Q: The target is maleylacetoacetate isomerase from Gammaproteobacteria: MLLYDYSKSTAAYRVRIALGLKGLTYQRETVSLLDKHQHSDAYRSLNPAGLVPTLVDGDVTLSQSLAIIEYLDERYPQVKLLPSDPVQKAQCRSLALDIACDVHPLNNLRVLQYLTGPFGHSDDDKITWYHHWLKQGFDGLEAKLQGLDSSFIGGEAPNLADICLVAQLFNARRFAFDLTAYPTLTRIESQCQALDAFIQAHPDKS

The starting antibody Fv, numbered sequentially along each chain, is: VH: QVQLQQSGTELVMPGASVKMSCKASGYSLPFGGVHWVKQRPGQGLEWIGSINLFWRTTSHNEKFKGKATLTVDESSSTAYMQLSSLTSEDSAVYFCSRNGSSGTYERYWGQGTSVTVSS VL: DIVLTQSPAILSVSPGERVSFSCRASQNVQSNLHWYQQRTNESPRLIIKYASKSVSGIPSRFSGSGSGTDFTLSINSVESEDIADYYCQQSFSRPLTFGGGTKLELK

Modelled complex:
Amino acid sequence: MLLYDYSKSTAAYRVRIALGLKGLTYQRETVSLLDKHQHSDAYRSLNPAGLVPTLVDGDVTLSQSLAIIEYLDERYPQVKLLPSDPVQKAQCRSLALDIACDVHPLNNLRVLQYLTGPFGHSDDDKITWYHHWLKQGFDGLEAKLQGLDSSFIGGEAPNLADICLVAQLFNARRFAFDLTAYPTLTRIESQCQALDAFIQAHPDKS
Amino acid sequence: QVQLQQSGTELVMPGASVKMSCKASGYSLPFGGVHWVKQRPGQGLEWIGSINLFWRTTSHNEKFKGKATLTVDESSSTAYMQLSSLTSEDSAVYFCSRNGSSGTYERYWGQGTSVTVSS
Amino acid sequence: DIVLTQSPAILSVSPGERVSFSCRASQNVQSNLHWYQQRTNESPRLIIKYASKSVSGIPSRFSGSGSGTDFTLSINSVESEDIADYYCQQSFSRPLTFGGGTKLELK
Repeated sequence: MLLYDYSKSTAAYRVRIALGLKGLTYQRETVSLLDKHQHSDAYRSLNPAGLVPTLVDGDVTLSQSLAIIEYLDERYPQVKLLPSDPVQKAQCRSLALDIACDVHPLNNLRVLQYLTGPFGHSDDDKITWYHHWLKQGFDGLEAKLQGLDSSFIGGEAPNLADICLVAQLFNARRFAFDLTAYPTLTRIESQCQALDAFIQAHPDKS
Repeated sequence: QVQLQQSGTELVMPGASVKMSCKASGYSLPFGGVHWVKQRPGQGLEWIGSINLFWRTTSHNEKFKGKATLTVDESSSTAYMQLSSLTSEDSAVYFCSRNGSSGTYERYWGQGTSVTVSS
Repeated sequence: DIVLTQSPAILSVSPGERVSFSCRASQNVQSNLHWYQQRTNESPRLIIKYASKSVSGIPSRFSGSGSGTDFTLSINSVESEDIADYYCQQSFSRPLTFGGGTKLELK
């Protein structure tokens, strides 16, 4: 099993966490986003979109971190990351998609580079943009998680929503976003970061 | 304004069971959990467990697993707690509580149900 | 289980005095600590949420501070209506736990 990733990529971090939670061994192939290796002919033959991560599992080649994680959950079901109850599963996906569809894409490296490159905006404008979309997303998530008193969004074990949240919070901290307004999000983050799968998947471990 | 109305005082025999209620008014039940808290005379507050219809979860303090059973009737906005195999140590006031519109703190409290287990 | 230790057990004060209540957690709870007031024969009432956040309808003389393991509730100028038991409670992890309480009484 081979993962093409970049350590600080939010989406790649999600897949590393999922692999760790499932106890799956894999090899990593680094795709330097700063050196633009995602645009190479070799990498685009694996993923024409030029984005990380890409998973190769035998004859299967997949992109999109959420699709990869759901594939892993069906293919290797010993540790489940999606609940079986239809309502709980839909809630889990909804929270994960609030991040993966409505936060992460707006703050992706290629968007930030377009702001400071072709649009000519300052680094301060880039940070203002980054913080704005984190605020919009995290305000919604904090409100949606009201009344949740379990250690994880997944109850007694993390699920797909926990994975997406923790990966996004890593990059929020890297951009110096103030998280004091989000005690539920930071509580869940702390519970997750106590687990070996999250510790070993952390970008600073690679 | 949310109000939590609990059922009345219970005098019961050792080994029996008791079922108490917590009815909410002025607030929609789909959001938030219902918590139950024990207070014995001269002692502090002890969390028993919670039931959350939105998250479809029930949780217990391990100390009360098997002692307390938590249920909810969605149509009547009423939560229930049943205590089984009663002993004198179960003689206490039992509160229900609910979180507010945000967070995991207990914003609203019922008036308490006093349970006395006679020897 | 996270143990919350409240001290002192009893505070005796005169009206108008400043008073402080201590709560120490056995583990880091971040800001997931809340304070409740319970008057004799009444239900608990939330007075401070998330260590230091104000609660609607609670007098401004009540304030909270701290994070991690050490927390303080303060009453700037005690009034007779403040005579009650005070409890801290953590919501960081299950089981949810309360401190043993501090009784505030008049001299």

A: All structures and binding changes here come from a computational model, not from measurement.

Q: Heavy-chain F31 grazes target Q146, and light-chain Y50 rests on target P183. Determine whether predicted binding rises after heavy-chain F31→Y + light-chain Y50→Q.

A: No, it falls sharply. No reliable pose emerges, so contacts cannot explain the loss.

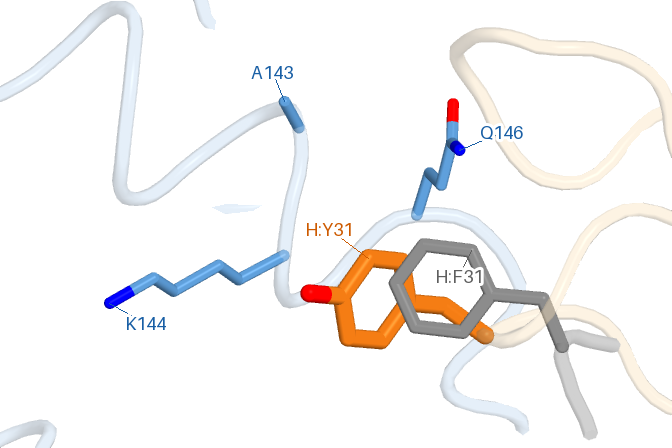
Heavy-chain F31→Y near target A143, K144 and Q146, with the old side chain gray, the new one orange and target residues blue. Only one of the repeated predictions is pictured each time, with dashes for its possible hydrogen bonds; a bond that most other predictions lack is treated as absent in the text.

Q: The backbone of heavy-chain S101 hydrogen-bonds to target Q146, while light-chain L96 has no stable contact. Does heavy-chain S101→Y + light-chain L96→Y improve the modelled fit?

A: No, predicted binding worsens greatly. The pose is uncertain, though two added rings may crowd the interface.

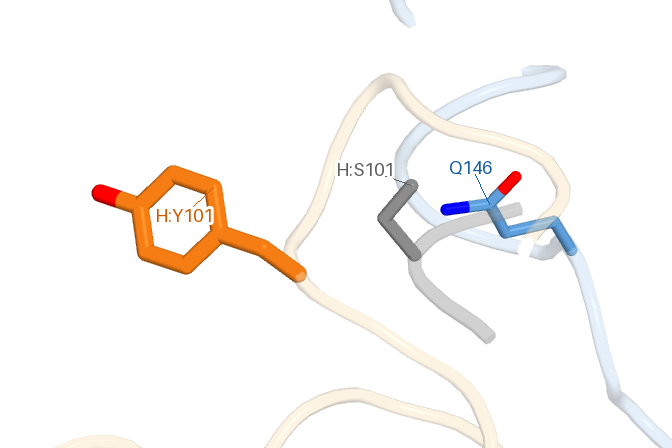
Heavy-chain S101→Y near target Q146.

Q: Heavy-chain N99 brushes target Q146 and G147, light-chain Y50 meets target P183, and light-chain S93 skims target Q191. Before I order heavy-chain N99→Y + light-chain Y50→F + S93→T, does it hurt binding?

A: Yes, predicted binding suffers badly. Heavy-chain Y99 packs against target Q146 and light-chain F50 keeps target P183, but light-chain T93 loses touch. Light-chain Q30 and F92 release target R187, which may outweigh new heavy-chain packing.

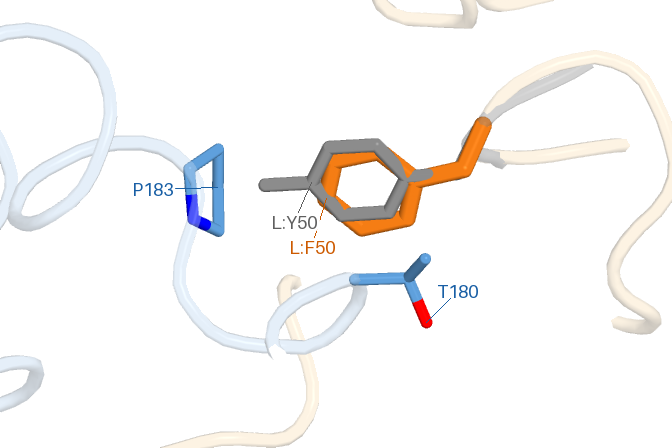
Light-chain Y50→F near target T180 and P183, with the old binder overlaid on the new pose.

Q: The backbone of heavy-chain S102 hydrogen-bonds to target Q146, and light-chain R94 forms salt bridges with target D149 and E156. Does predicted binding rise after heavy-chain S102→P + light-chain R94→T?

A: Yes, it rises, making this candidate the incumbent. Heavy-chain P102 packs against target A143, while light-chain T94 only grazes target D149, S150 and S151. Proline may stiffen the loop, and exposed salt bridges can be worth little, but neither replacement is isolated.

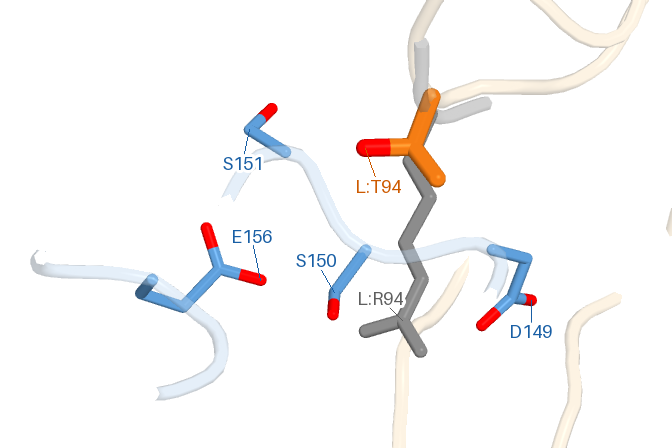
Light-chain R94→T near target D149, S150, S151 and E156.

Q: Heavy-chain E106 makes no lasting target contact. Does E106→W improve the modelled fit?

A: No, predicted binding is much worse, with no dependable pose. The glutamate may support its loop's shape, but contacts offer no explanation.

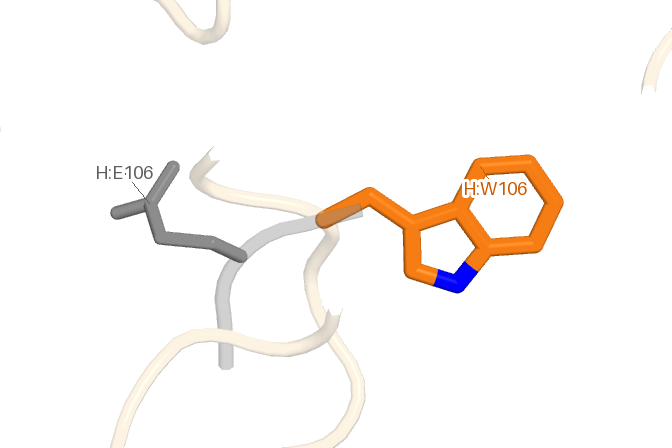
Heavy-chain E106→W, with no target residue close enough to draw.

Q: Heavy-chain W55 lies against target Q91, L95 and L148, heavy-chain P102 against target A143, and light-chain N32 against target R187. Before I order heavy-chain W55→F + P102→S + light-chain N32→H, does it hurt?

A: Yes, predicted binding suffers heavily. Heavy-chain F55 trades target L148 for C92 and I153, heavy-chain S102 leaves target A143, and light-chain H32 bonds to the backbone of target P183. The lost packing may matter, but the cause is unresolved.

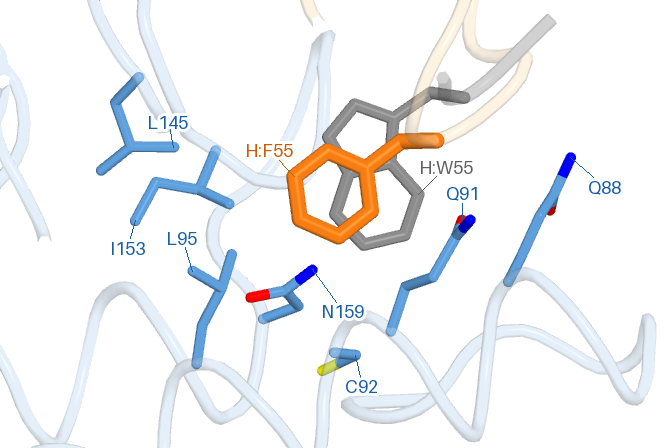
Heavy-chain W55→F near target Q91, C92, L95 and I153.

Q: Heavy-chain G32 has no regular contact, and heavy-chain T104 brushes target Q146. Determine whether predicted binding rises after G32→I + T104→N.

A: No, it falls steeply. Contacts at both positions stay the same and hydrogen bonds appear elsewhere, so the loss is unexplained. Isoleucine might disfavor a backbone shape that glycine allows.

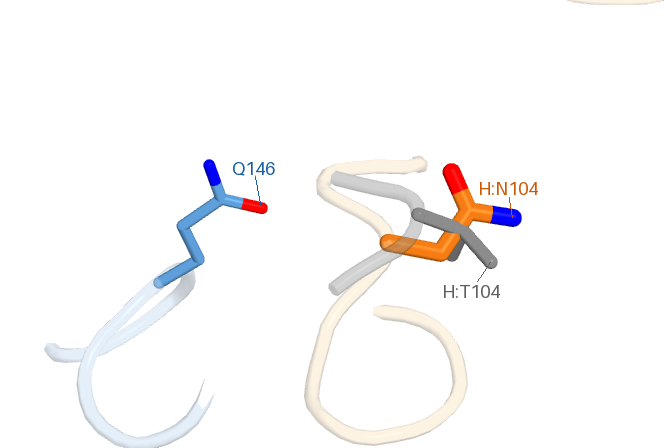
Heavy-chain T104→N near target Q146, with the old binder overlaid on the new pose.

Q: Heavy-chain H35 packs against target D149. Does H35→E improve complementarity in the model?

A: No, predicted binding worsens greatly. The glutamate sits beside target D149, and the two negative charges probably repel.

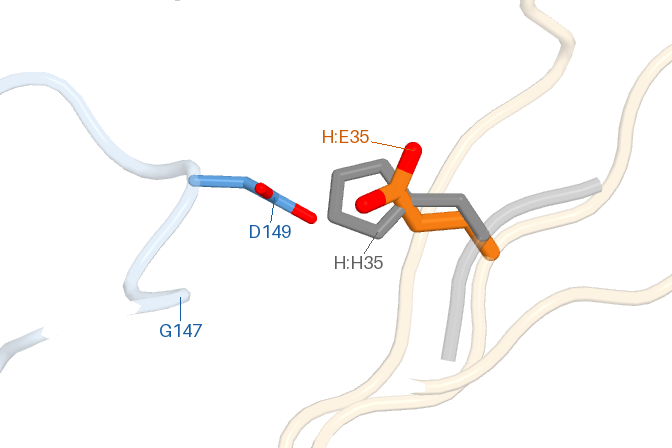
Heavy-chain H35→E near target G147 and D149.

Q: Heavy-chain S50 hydrogen-bonds to target D149, heavy-chain N52 skims target L148, and heavy-chain Y105 bonds to target E142 and packs on P183. Before I order S50→A + N52→I + Y105→K, does it hurt?

A: Yes, predicted binding suffers severely. Both hydrogen bonds and the ring's packing vanish, while the isoleucine and lysine make only glancing contact. These combined losses probably explain it.

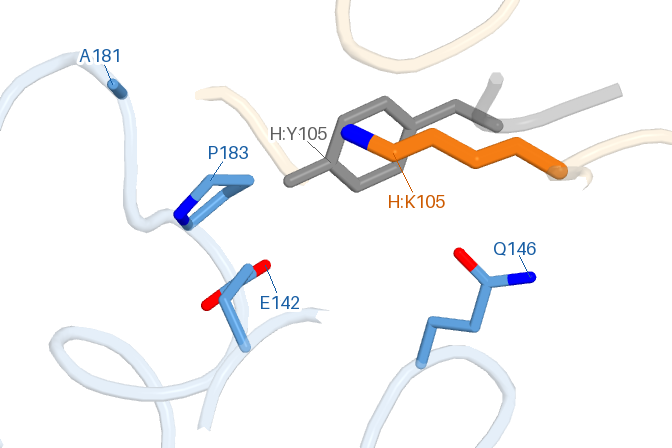
Heavy-chain Y105→K near target E142, Q146 and P183.

Q: Heavy-chain G33, F54 and R56 respectively graze target G147, pack against Q91 and brush Q88. Does predicted binding rise after G33→L + F54→L + R56→N?

A: No, it drops a long way. Heavy-chain L33 now presses on target L148 and D149, while the other two keep their contacts. Crowding where glycine left room is one possibility.

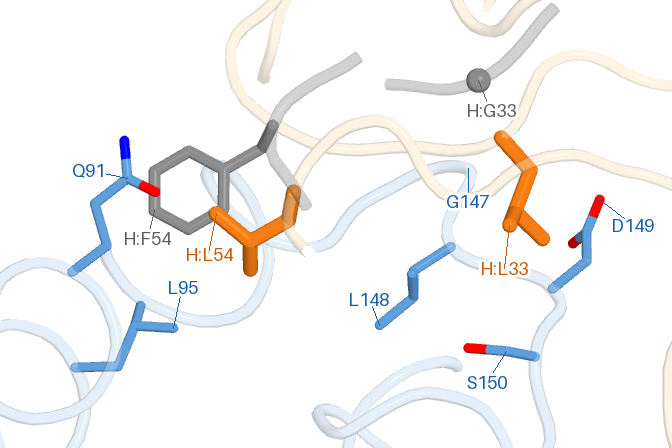
Heavy-chain G33→L + F54→L near target Q91, L95, L148 and D149.

Q: Heavy-chain W55 covers target Q91, L95 and L148, and its backbone bonds to target Q88. Does W55→L improve the modelled fit?

A: Yes, predicted binding improves, and the replacement joins the incumbent. The leucine nestles against target L148 and I153, while heavy-chain N52 gains target L148 and heavy-chain F54 gains target L95. A smaller hydrophobic side chain seems to let its neighbors settle closer.

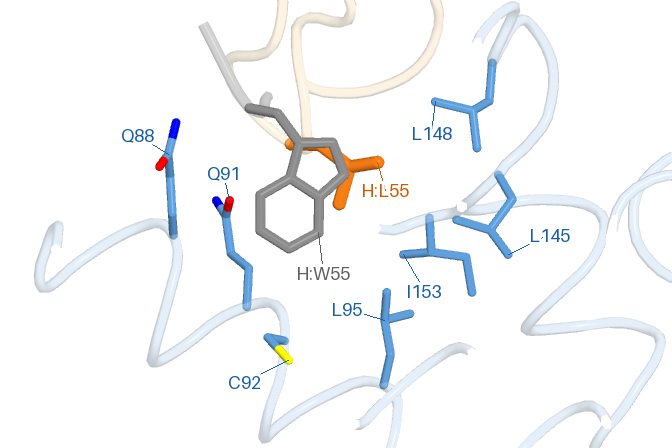
Heavy-chain W55→L near target Q91, L95, L148 and I153.

Q: The backbone of heavy-chain T104 bonds to target Q146, light-chain Q30 bonds to target S190, and light-chain N32 rests on target R187. Before I order heavy-chain T104→D + light-chain Q30→E + N32→Y, does it hurt?

A: No, it is predicted to help, and all three carry forward. Light-chain Y32 packs against target P183 and R187, hydrogen-bonding to their backbones and to target T186. Light-chain E30 keeps its bond, and heavy-chain D104 only skims target Q146. The tyrosine's ring and hydroxyl plausibly contribute, though it is not tested alone.

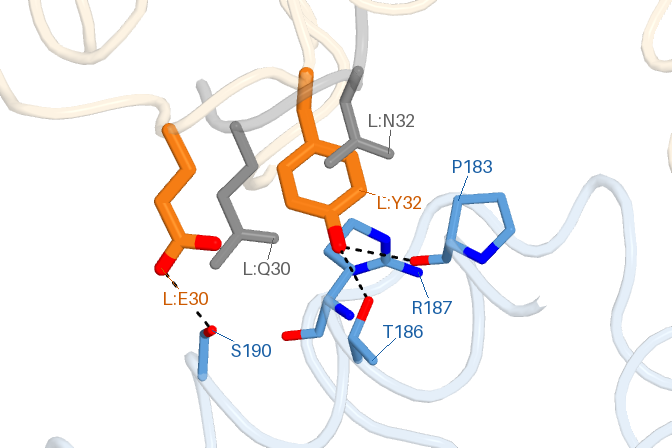
Light-chain N32→Y + Q30→E near target P183, T186, R187 and S190.

Q: Heavy-chain G32 and D104 both graze target Q146, and heavy-chain L55 sits against target L148 and I153. Determine whether predicted binding rises after G32→R + L55→W + D104→A.

A: No, it falls sharply, leaving no trustworthy pose. Restoring tryptophan undoes an earlier gain, and the other replacements may add to the loss.

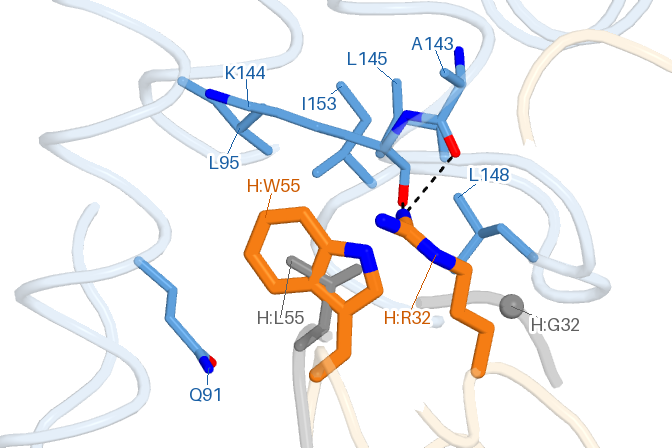
Heavy-chain L55→W + G32→R near target L95, K144, L148 and I153.

Q: Heavy-chain N99 lightly touches target Q146 and G147. Does N99→H improve the modelled fit?

A: No, predicted binding is about unchanged, so the incumbent stays. The histidine packs against target Q146, and heavy-chain G33 and H35 gain bonds to the target backbone, but heavy-chain Y105 releases target E142. Gains and losses appear to cancel.

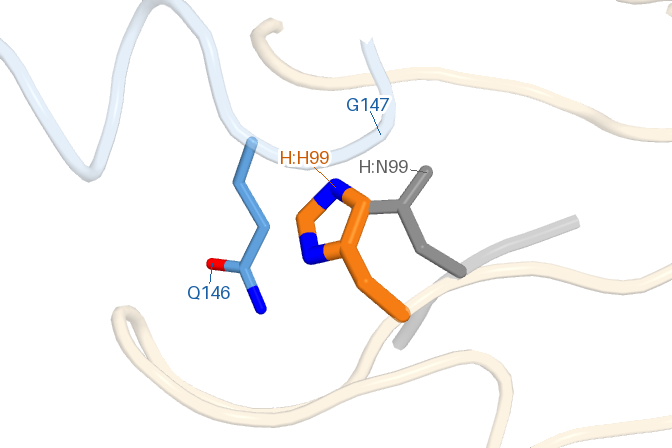
Heavy-chain N99→H near target Q146 and G147.

Q: Heavy-chain S50 bonds to target D149, and heavy-chain L55 contacts target L148 and I153. Before I order S50→N + L55→F, does it hurt?

A: Yes, predicted binding suffers greatly. The asparagine keeps the bond and the phenylalanine adds target Q91, L95 and L145, yet heavy-chain R56 loses target V87 and Q88. The larger residues may displace their neighbors.

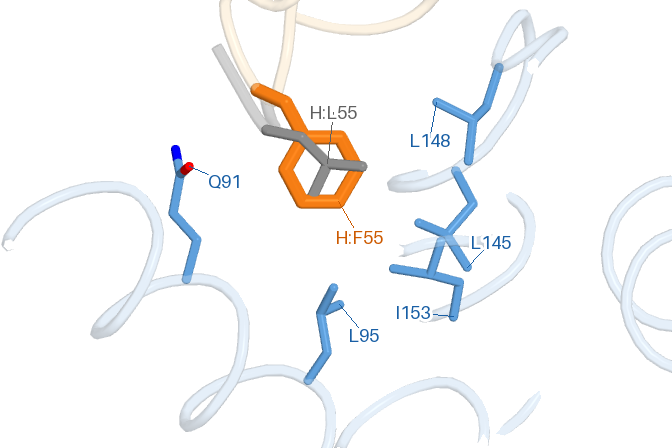
Heavy-chain L55→F near target Q91, L95, L145, L148 and I153.

Q: Heavy-chain P102 rests on target A143, and light-chain S93 brushes target S151 and Q191. Does predicted binding rise after heavy-chain P102→E + light-chain S93→G?

A: No, it stays roughly flat, and neither is kept. Both new residues make only faint contact. Heavy-chain W47 gains a bond to target D149, perhaps offsetting those lost to target Q146 and E142. Proline appears dispensable in this pairing.

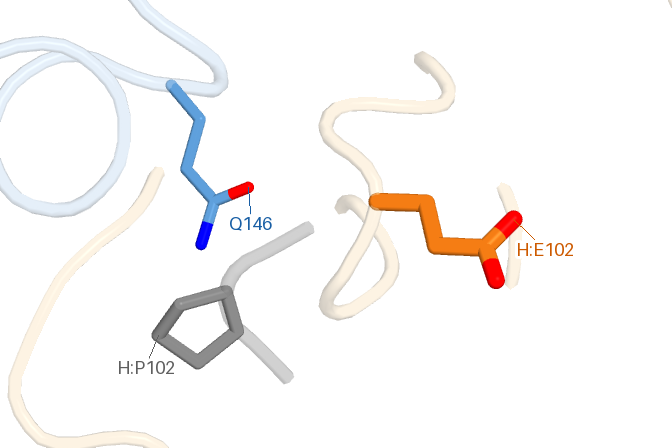
Heavy-chain P102→E near target Q146, with the old binder overlaid on the new pose.

Q: Which design is best overall?

A: The incumbent, carrying heavy-chain W55→L + S102→P + T104→D and light-chain Q30→E + N32→Y + R94→T. It has a confidently modelled interface and is predicted to bind far better than the start: VH: QVQLQQSGTELVMPGASVKMSCKASGYSLPFGGVHWVKQRPGQGLEWIGSINLFLRTTSHNEKFKGKATLTVDESSSTAYMQLSSLTSEDSAVYFCSRNGSPGDYERYWGQGTSVTVSS VL: DIVLTQSPAILSVSPGERVSFSCRASQNVESYLHWYQQRTNESPRLIIKYASKSVSGIPSRFSGSGSGTDFTLSINSVESEDIADYYCQQSFSTPLTFGGGTKLELK

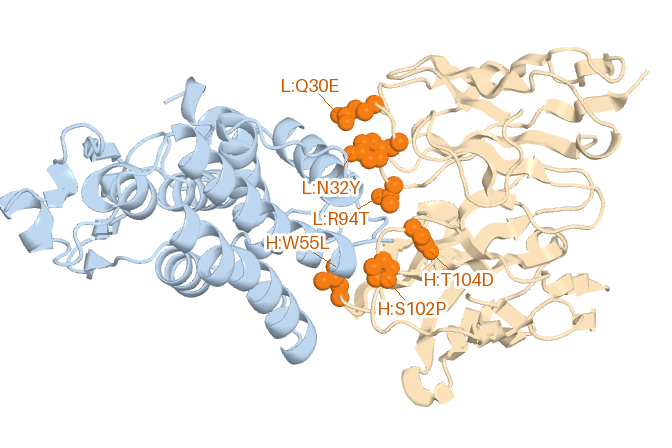
The final complex, with the target pale blue, the binder pale orange and side chains that differ from the start as orange spheres.

Q: What does this target want from a binder?

A: The predictions favor neutral hydrogen-bond donors around target D149, supplied by heavy-chain H35 and S50. The hydrophobic patch of target L95, L148 and I153 suits leucine at heavy-chain 55, the only isolated gain, alongside heavy-chain F54. Target Q146 takes backbone bonds from heavy-chain S101 and G103, with heavy-chain Y105 packing nearby.

The target helix from P183 to Q191 is met by aromatic rings at light-chain Y32, Y50 and F92, plus a hydrogen-bond acceptor at light-chain 30. Salt bridges from light-chain 94 appear unnecessary.

The predictions disfavor an acid at heavy-chain 35 and tryptophan at heavy-chain 55 or 106. Phenylalanine at heavy-chain 55 and bulk at heavy-chain G32 or G33 also look risky, though they appear only in combinations. Extra contacts do not by themselves mean stronger predicted binding.